# Designing a minibinder against a DprA winged helix domain

The surface covered by the binder ran from a charged helix, across a loop bearing histidine and arginine, into the start of the next helix. It belonged to a DprA winged helix domain-containing protein from Desulfovibrionaceae. Every structure and binding effect described here was predicted by computation, not measured.

Target sequence: MTSDMYDADESVAAIKPDGSLTQTAKDILRICEPPATEEDIARGLVRHFSQVQPMVRDMLHLGLLEDVHGRLGLTVLAREKLSA

Starting binder, 94 residues: SYVSEEAFEEGVRAFDEYVKAKGGITPNLSEEEIRNEIIIYAYLKDKFPDIPADDLLFYAEMFVVREMPSISSMEEALAKAEEFIERKWRERLQ

Co-folded model of the target and the binder:
Amino acid sequence: MTSDMYDADESVAAIKPDGSLTQTAKDILRICEPPATEEDIARGLVRHFSQVQPMVRDMLHLGLLEDVHGRLGLTVLAREKLSA
Amino acid sequence: SYVSEEAFEEGVRAFDEYVKAKGGITPNLSEEEIRNEIIIYAYLKDKFPDIPADDLLFYAEMFVVREMPSISSMEEALAKAEEFIERKWRERLQ
């Protein structure tokens, strides 16, 4: 359980312990430019839908994604973290 | 029960190929949920001959994640999965 926050490659965590984005989170954010659905994300990552849904939920909770008319779009926080 | 042993075994093989297409990584699902995805695939594959196996498995997985938790019987699940997948396949062209 605790190690899941340190594993950037397996679609479990969006933020590393140091506060930076995991590679999967960066990939999700790039797919969501322009705003996209969870289905679009799973297809773009070539990942199971079941892997994507909990990560999207986590990213919504963390304020990295927001609802944009039924699709997922980047927040200001996400844009700042992507440019760091 | 809902599918023959032969249809289920073909479904397992199709699921294994689906996992390979995703880098050998299994879905984030319980063993029961994986079985349900396979049953839905095996039950519906002949009803949707134009849907490639990987797409049908993707939609079945989506249904297992989104819809099945609120459904109390496999009979209801299979009927609703058919409606869900037909809609998803139709909507892919829009």
């Amino acid at each position: 359980m605790t190690s899941d926050m340190y594993d950037a490659d397996e679609s479990v965590a969006a933020i590393k312990p140091d506060g930076s984005l995991t590679q999967t989170a960066k990939d999700i954010l790039r797919i969501c430019e322009p705003p996209a659905t969870e289905e679009d994300i799973a297809r773009g990552l070539v990942r199971h839908f079941s892997q994507v849904q909990p990560m999207v939920r986590d990213m919504l909770h963390l304020g990295l994604l927001e609802d944009v008319h039924g699709r997922l779009g980047l927040t200001v926080l996400a844009r700042e973290k992507l440019s760091a | 029960s809902y599918v023959s042993e032969e249809a289920f075994e073909e479904g397992v093989r199709a699921f294994d190929e689906y996992v390979k297409a995703k880098g050998g990584i299994t879905p984030n699902l319980s063993e029961e949920e994986i079985r349900n995805e396979i049953i839905i695939y095996a039950y519906l594959k002949d009803k949707f001959p134009d849907i490639p196996a990987d797409d049908l498995l993707f939609y079945a997985e989506m249904f297992v994640v989104r819809e099945m938790p609120s459904i109390s019987s496999m009979e209801e699940a299979l009927a609703k999965a058919e409606e869900f997948i037909e809609r998803k396949w139709r909507e892919r062209l829009q």

Each variant was built on, and compared with, the best design so far, called the incumbent.

## 1. E61K

E61K was predicted to make recognition of the target deteriorate sharply. In binder helix 3, E61 had hydrogen-bonded to target H48 and S50 and to the backbone of F49 and S50. Lysine cannot accept hydrogen bonds as a carboxylate does, which probably explains why no reliable binding pose emerged.

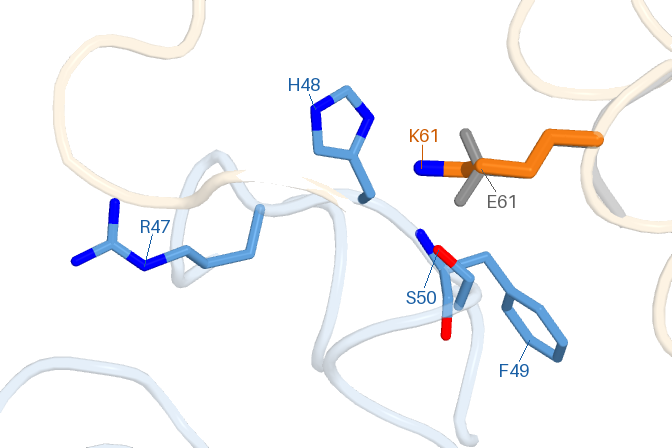
E61K overlaid on the incumbent's pose near target R47, H48, F49 and S50, with the old side chain gray, the new one orange and target residues blue. These views use one predicted model apiece and draw its polar contacts as dashes; only those that persist from model to model count as bonds in the text.

## 2. I25V and P27F

In the I25V, P27F variant, the binder's predicted hold was far weaker. In the binder's loop, the I25 backbone had hydrogen-bonded to target H48, while P27 rested against that histidine. The new pose was uncertain; either mutation might have disturbed the loop's fit.

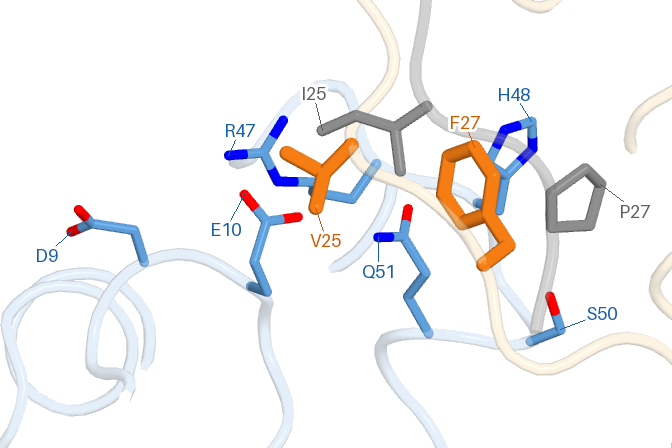
I25V and P27F overlaid on the incumbent's pose near target R47, H48, S50 and Q51.

## 3. F58Y

With F58Y, predicted affinity fell far below the incumbent's. F58, in binder helix 3, had nestled among target E39, A42, R43 and F49. Tyrosine adds only a hydroxyl, yet it left no dependable pose, suggesting that this niche lacked room or a partner for a polar tip.

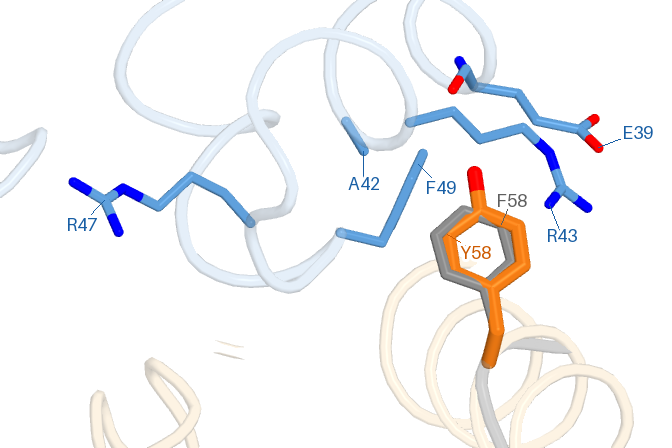
F58Y overlaid on the incumbent's pose among target E39, A42, R43, R47 and F49.

## 4. I25V and D55G

Under I25V and D55G, modelled binding was much worse, and the binder's placement unclear. Glycine removed the carboxylate through which D55, in helix 3, had formed a salt bridge with target R43. That was a plausible cause, but the loop mutation I25V was never tested alone.

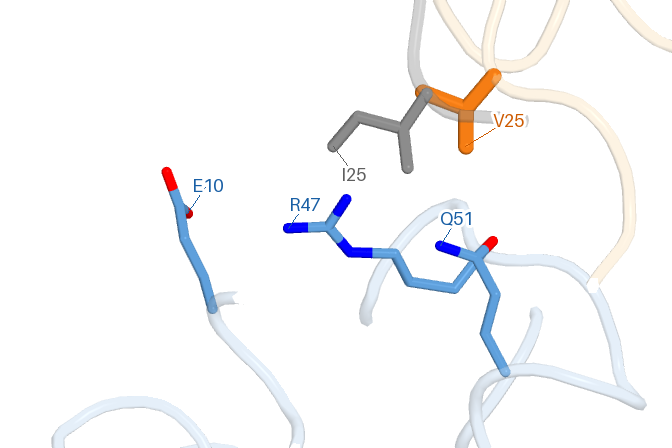
I25V with target E10, R47 and Q51.

## 5. D55W and K88Y

Think of D55W with K88Y as a large predicted downgrade. Binder D55 had paired with target R43, and K88, in helix 4, with target E39. Neutral aromatics could sustain neither salt bridge, and no trustworthy pose remained, although the separate costs were unknown.

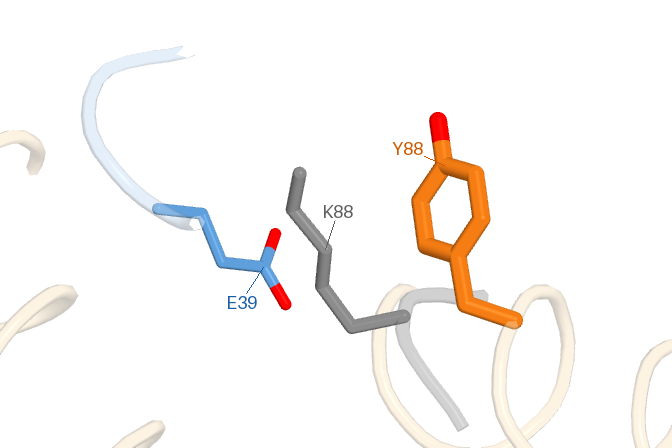
K88Y overlaid on the incumbent's pose beside target E39.

## 6. R66A

R66A was predicted to leave recognition essentially unaltered. R66, in binder helix 3, had formed a salt bridge with target E38 and leaned on F49. Alanine made no lasting contact, so those interactions appeared dispensable. The incumbent stayed.

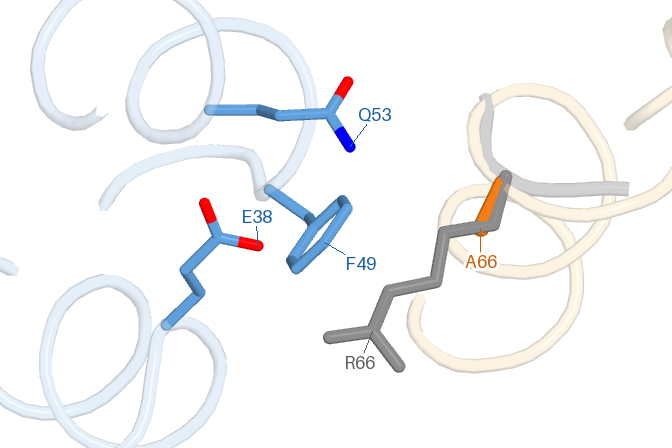
R66A with target E38, F49 and Q53.

## 7. N28V and Y59R

In the N28V, Y59R variant, the computed hold was far weaker, with no convincing pose. Binder loop residue N28 had lain against target S50 and Q51, its backbone hydrogen-bonded to S50, while Y59 in helix 3 had hydrogen-bonded to target R43. Branched valine may have strained the loop, or the new arginine may have repelled R43.

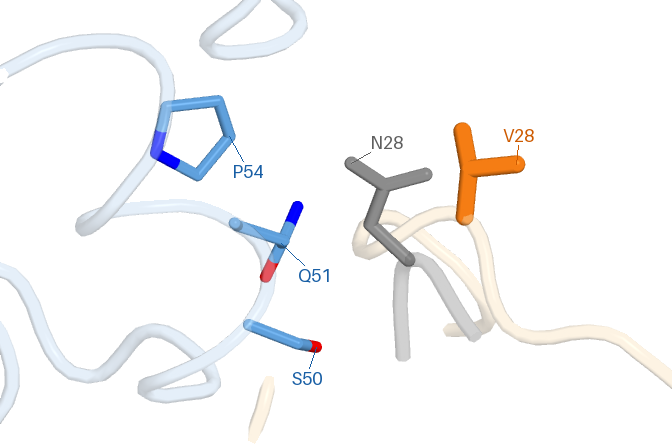
N28V overlaid on the incumbent's pose near target S50, Q51 and P54.

## 8. G23D

With G23D, predicted affinity improved over the incumbent's. Glycine at this binder loop position had made no stable target contact, whereas aspartate formed a salt bridge with target R47. Adding a complementary charge without sacrificing a contacting side chain probably explained the gain. This variant became the incumbent.

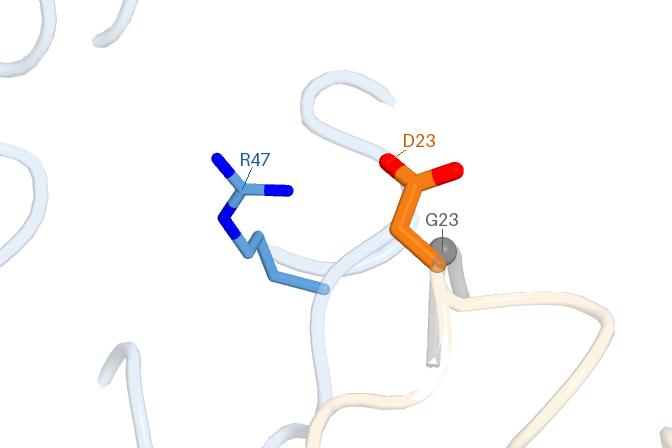
G23D with target R47.

## 9. P27L

Under P27L, modelled binding was much worse. Binder P27 had sat against target H48, and leucine gave no credible pose. Together with the variant containing P27F, this suggested that the loop needed proline's compact shape or rigidity more than a larger hydrophobic group.

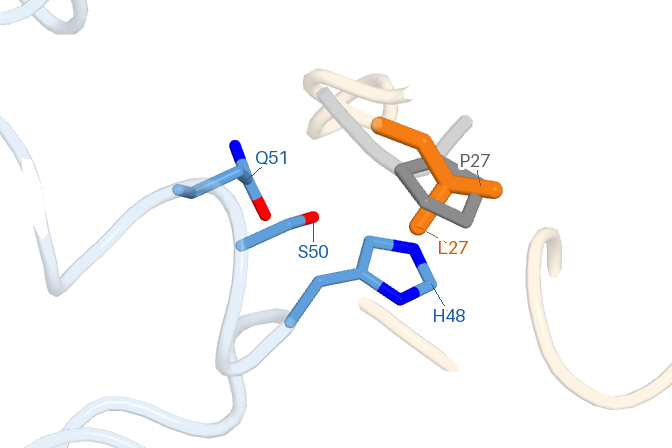
P27L overlaid on the incumbent's pose near target H48, S50 and Q51.

## 10. V19I

Think of V19I as a predicted downgrade. V19, in binder helix 1, had no persistent target contact, and isoleucine only grazed target H48. So marginal a change in contact did not explain the loss.

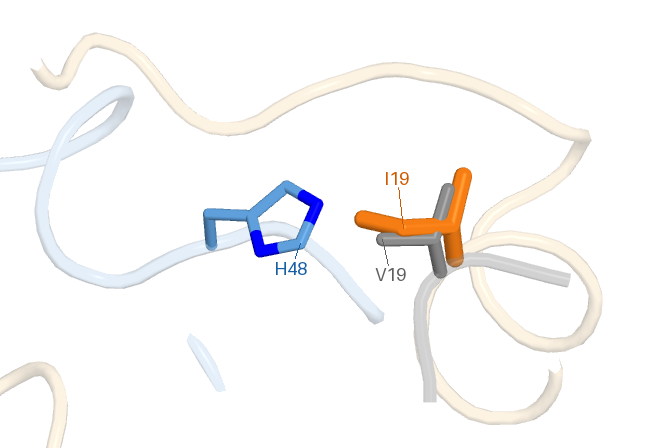
V19I with target H48.

## 11. R66M

R66M was predicted to make recognition deteriorate greatly. In this incumbent, binder R66 lay against target F49 without its earlier salt bridge; methionine left the pose unresolved. Since alanine had been tolerated, albeit before G23D, losing the arginine was an insufficient explanation, and the contacts offered no other.

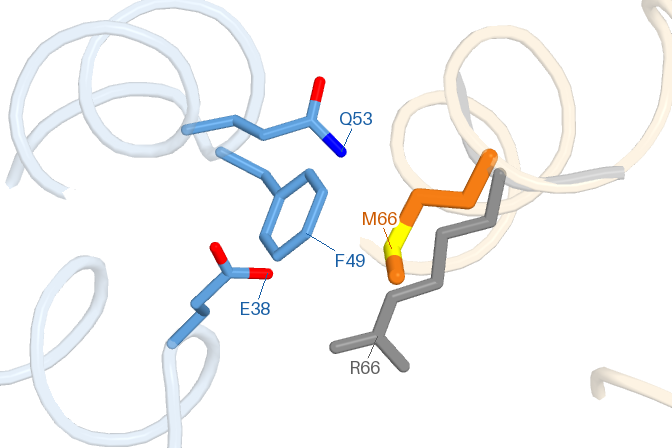
R66M overlaid on the incumbent's pose near target E38, F49 and Q53.

## 12. M62R and R66Y

In the M62R, R66Y variant, the predicted hold was far weaker. In binder helix 3, M62 had pressed against target E39 and F49, with R66 also against F49. No reliable pose survived. A charge at 62 may have spoiled the nonpolar contact despite the nearby glutamate, though R66Y could equally have been responsible.

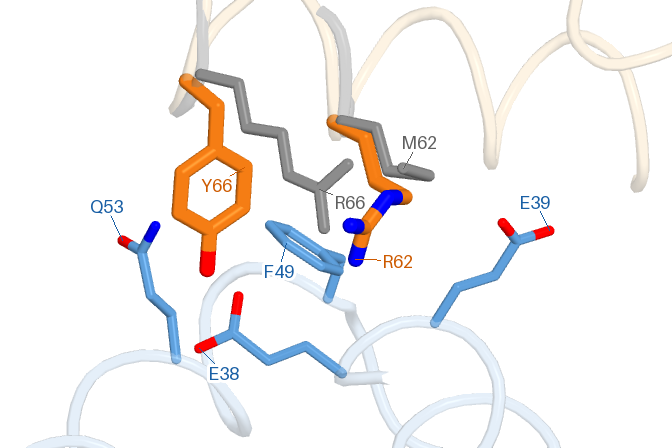
M62R and R66Y overlaid on the incumbent's pose near target E38, E39, F49 and Q53.

## 13. L29N and D55N

With L29N and D55N, predicted affinity dropped far below the incumbent's. Binder loop residue L29 had rested on target S50, which asparagine merely brushed, and N55 lost the salt bridge to target R43. Binder F58 and Y59 also lost contact with R43, and E61 its hydrogen bond to target H48. Two modest substitutions thus appeared to loosen much of the interface.

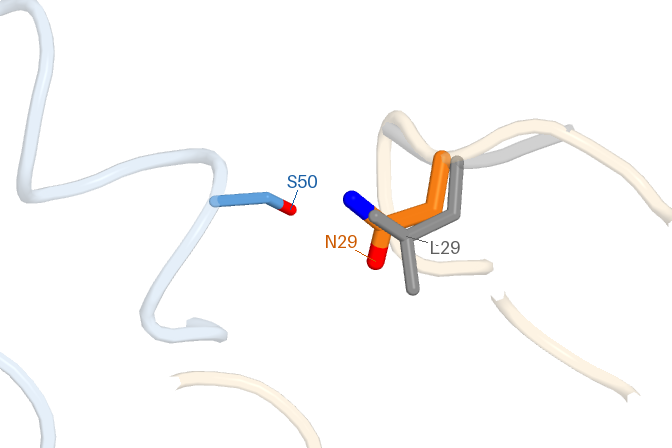
L29N beside target S50, with the old binder overlaid on the new pose.

## 14. K22F and I25E

Under K22F and I25E, modelled binding was better. K22, in binder helix 1, had touched target R47 and H48; phenylalanine covered V46 as well and removed a positive charge beside R47. Binder E25 kept the backbone hydrogen bond to H48 and added a hydrogen bond to target Q51. Either mutation could have supplied the gain.

Elsewhere, binder Y59 gained a hydrogen bond and close contact with target E39, while K88 lost its salt bridge there and binder R92 approached the like-charged target R43. This variant became the incumbent, retaining G23D.

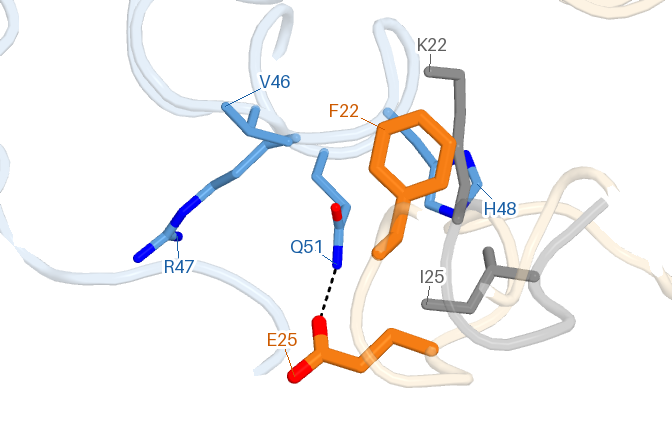
K22F and I25E with target V46, R47, H48 and Q51.

## 15. V19L and T26P

Think of V19L with T26P as roughly neutral for predicted binding. Before and after, binder position 19 skimmed target H48, and loop position 26 skimmed H48 and Q51. Binder Y18 lost its contact with H48 at no evident net cost. Neither mutation was kept.

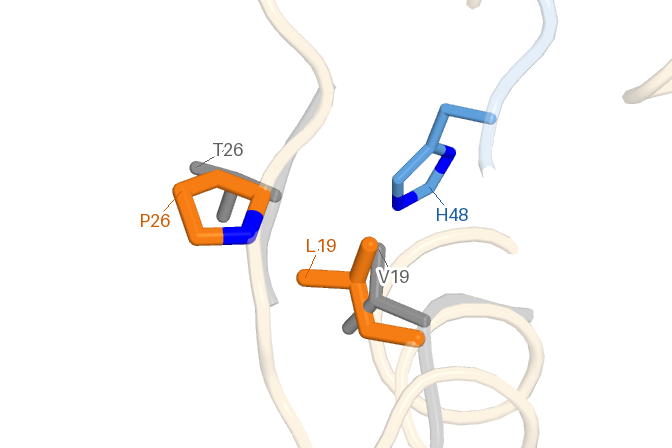
V19L and T26P with target H48.

## 16. V65R

V65R was predicted to make recognition deteriorate. V65, in binder helix 3, had fitted against target F49, S50 and Q53. Arginine still touched F49 and S50 and hydrogen-bonded to Q53, but that bond perhaps could not repay the cost of confining a long, charged side chain.

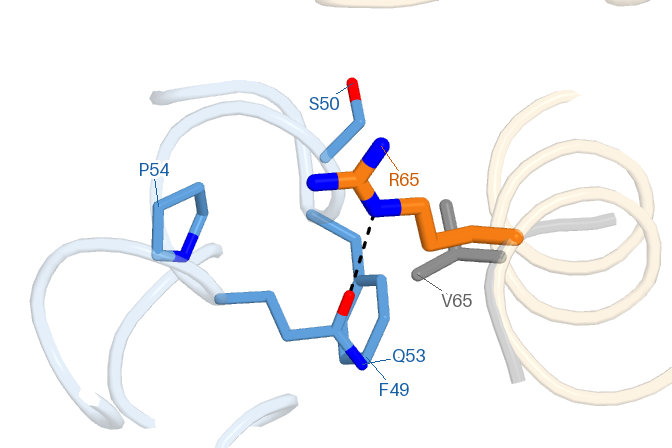
V65R with target F49, S50, Q53 and P54.

## 17. E25L and T26P

In the E25L, T26P variant, the computed hold was weaker. Binder L25 retained the backbone hydrogen bond to target H48 but lost glutamate's bond to Q51, while the P26 backbone gained one to Q51. Because T26P had appeared in a neutral variant, losing the glutamate was the likelier cause.

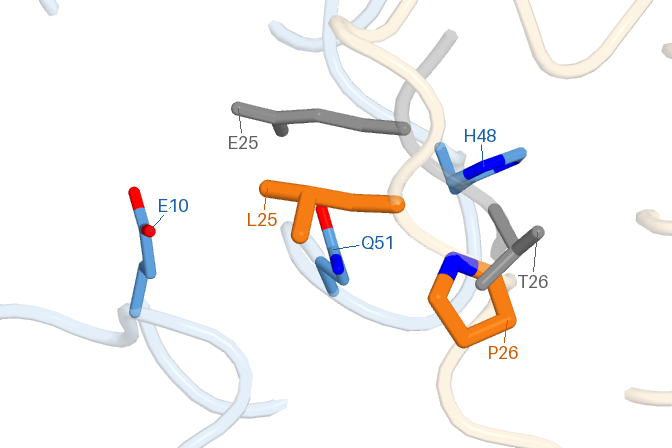
E25L and T26P with target E10, H48 and Q51.

## What this target wants from a binder

The best design was variant 14, carrying K22F, G23D and I25E. Its modelled interface was confident, and its predicted binding far better than that of the start.

Final sequence: SYVSEEAFEEGVRAFDEYVKAFDGETPNLSEEEIRNEIIIYAYLKDKFPDIPADDLLFYAEMFVVREMPSISSMEEALAKAEEFIERKWRERLQ

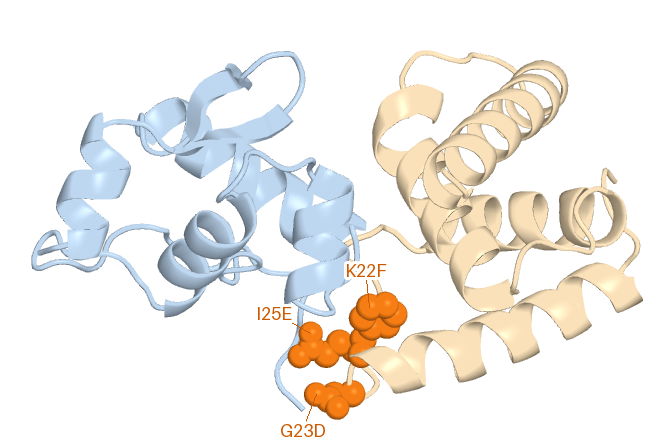
The final complex, with the target pale blue, the binder pale orange and side chains that differ from the start as orange spheres.

The predictions favored an interface centered on target R43 and the stretch from R47 to Q51. On binder helix 3, they favored a carboxylate at 61 for H48 and S50, phenylalanine at 58 and compact valine at 65. Less directly, they supported aspartate at 55 and tyrosine at 59 facing R43, and methionine at 62 against F49.

In the binder's loop, they favored proline at 27 and aspartate at 23, although the latter's salt bridge to R47 was absent from the final model. Phenylalanine at 22 and glutamate at 25 were favored as a pair, while N28 and L29 were best left beside target S50.

The changes to avoid, by these predictions, were positive charge at binder 61 or 65, a hydroxyl on the ring at 58, extra bulk at 27, isoleucine at 19, methionine at 66 and, probably, loss of the acid at 55.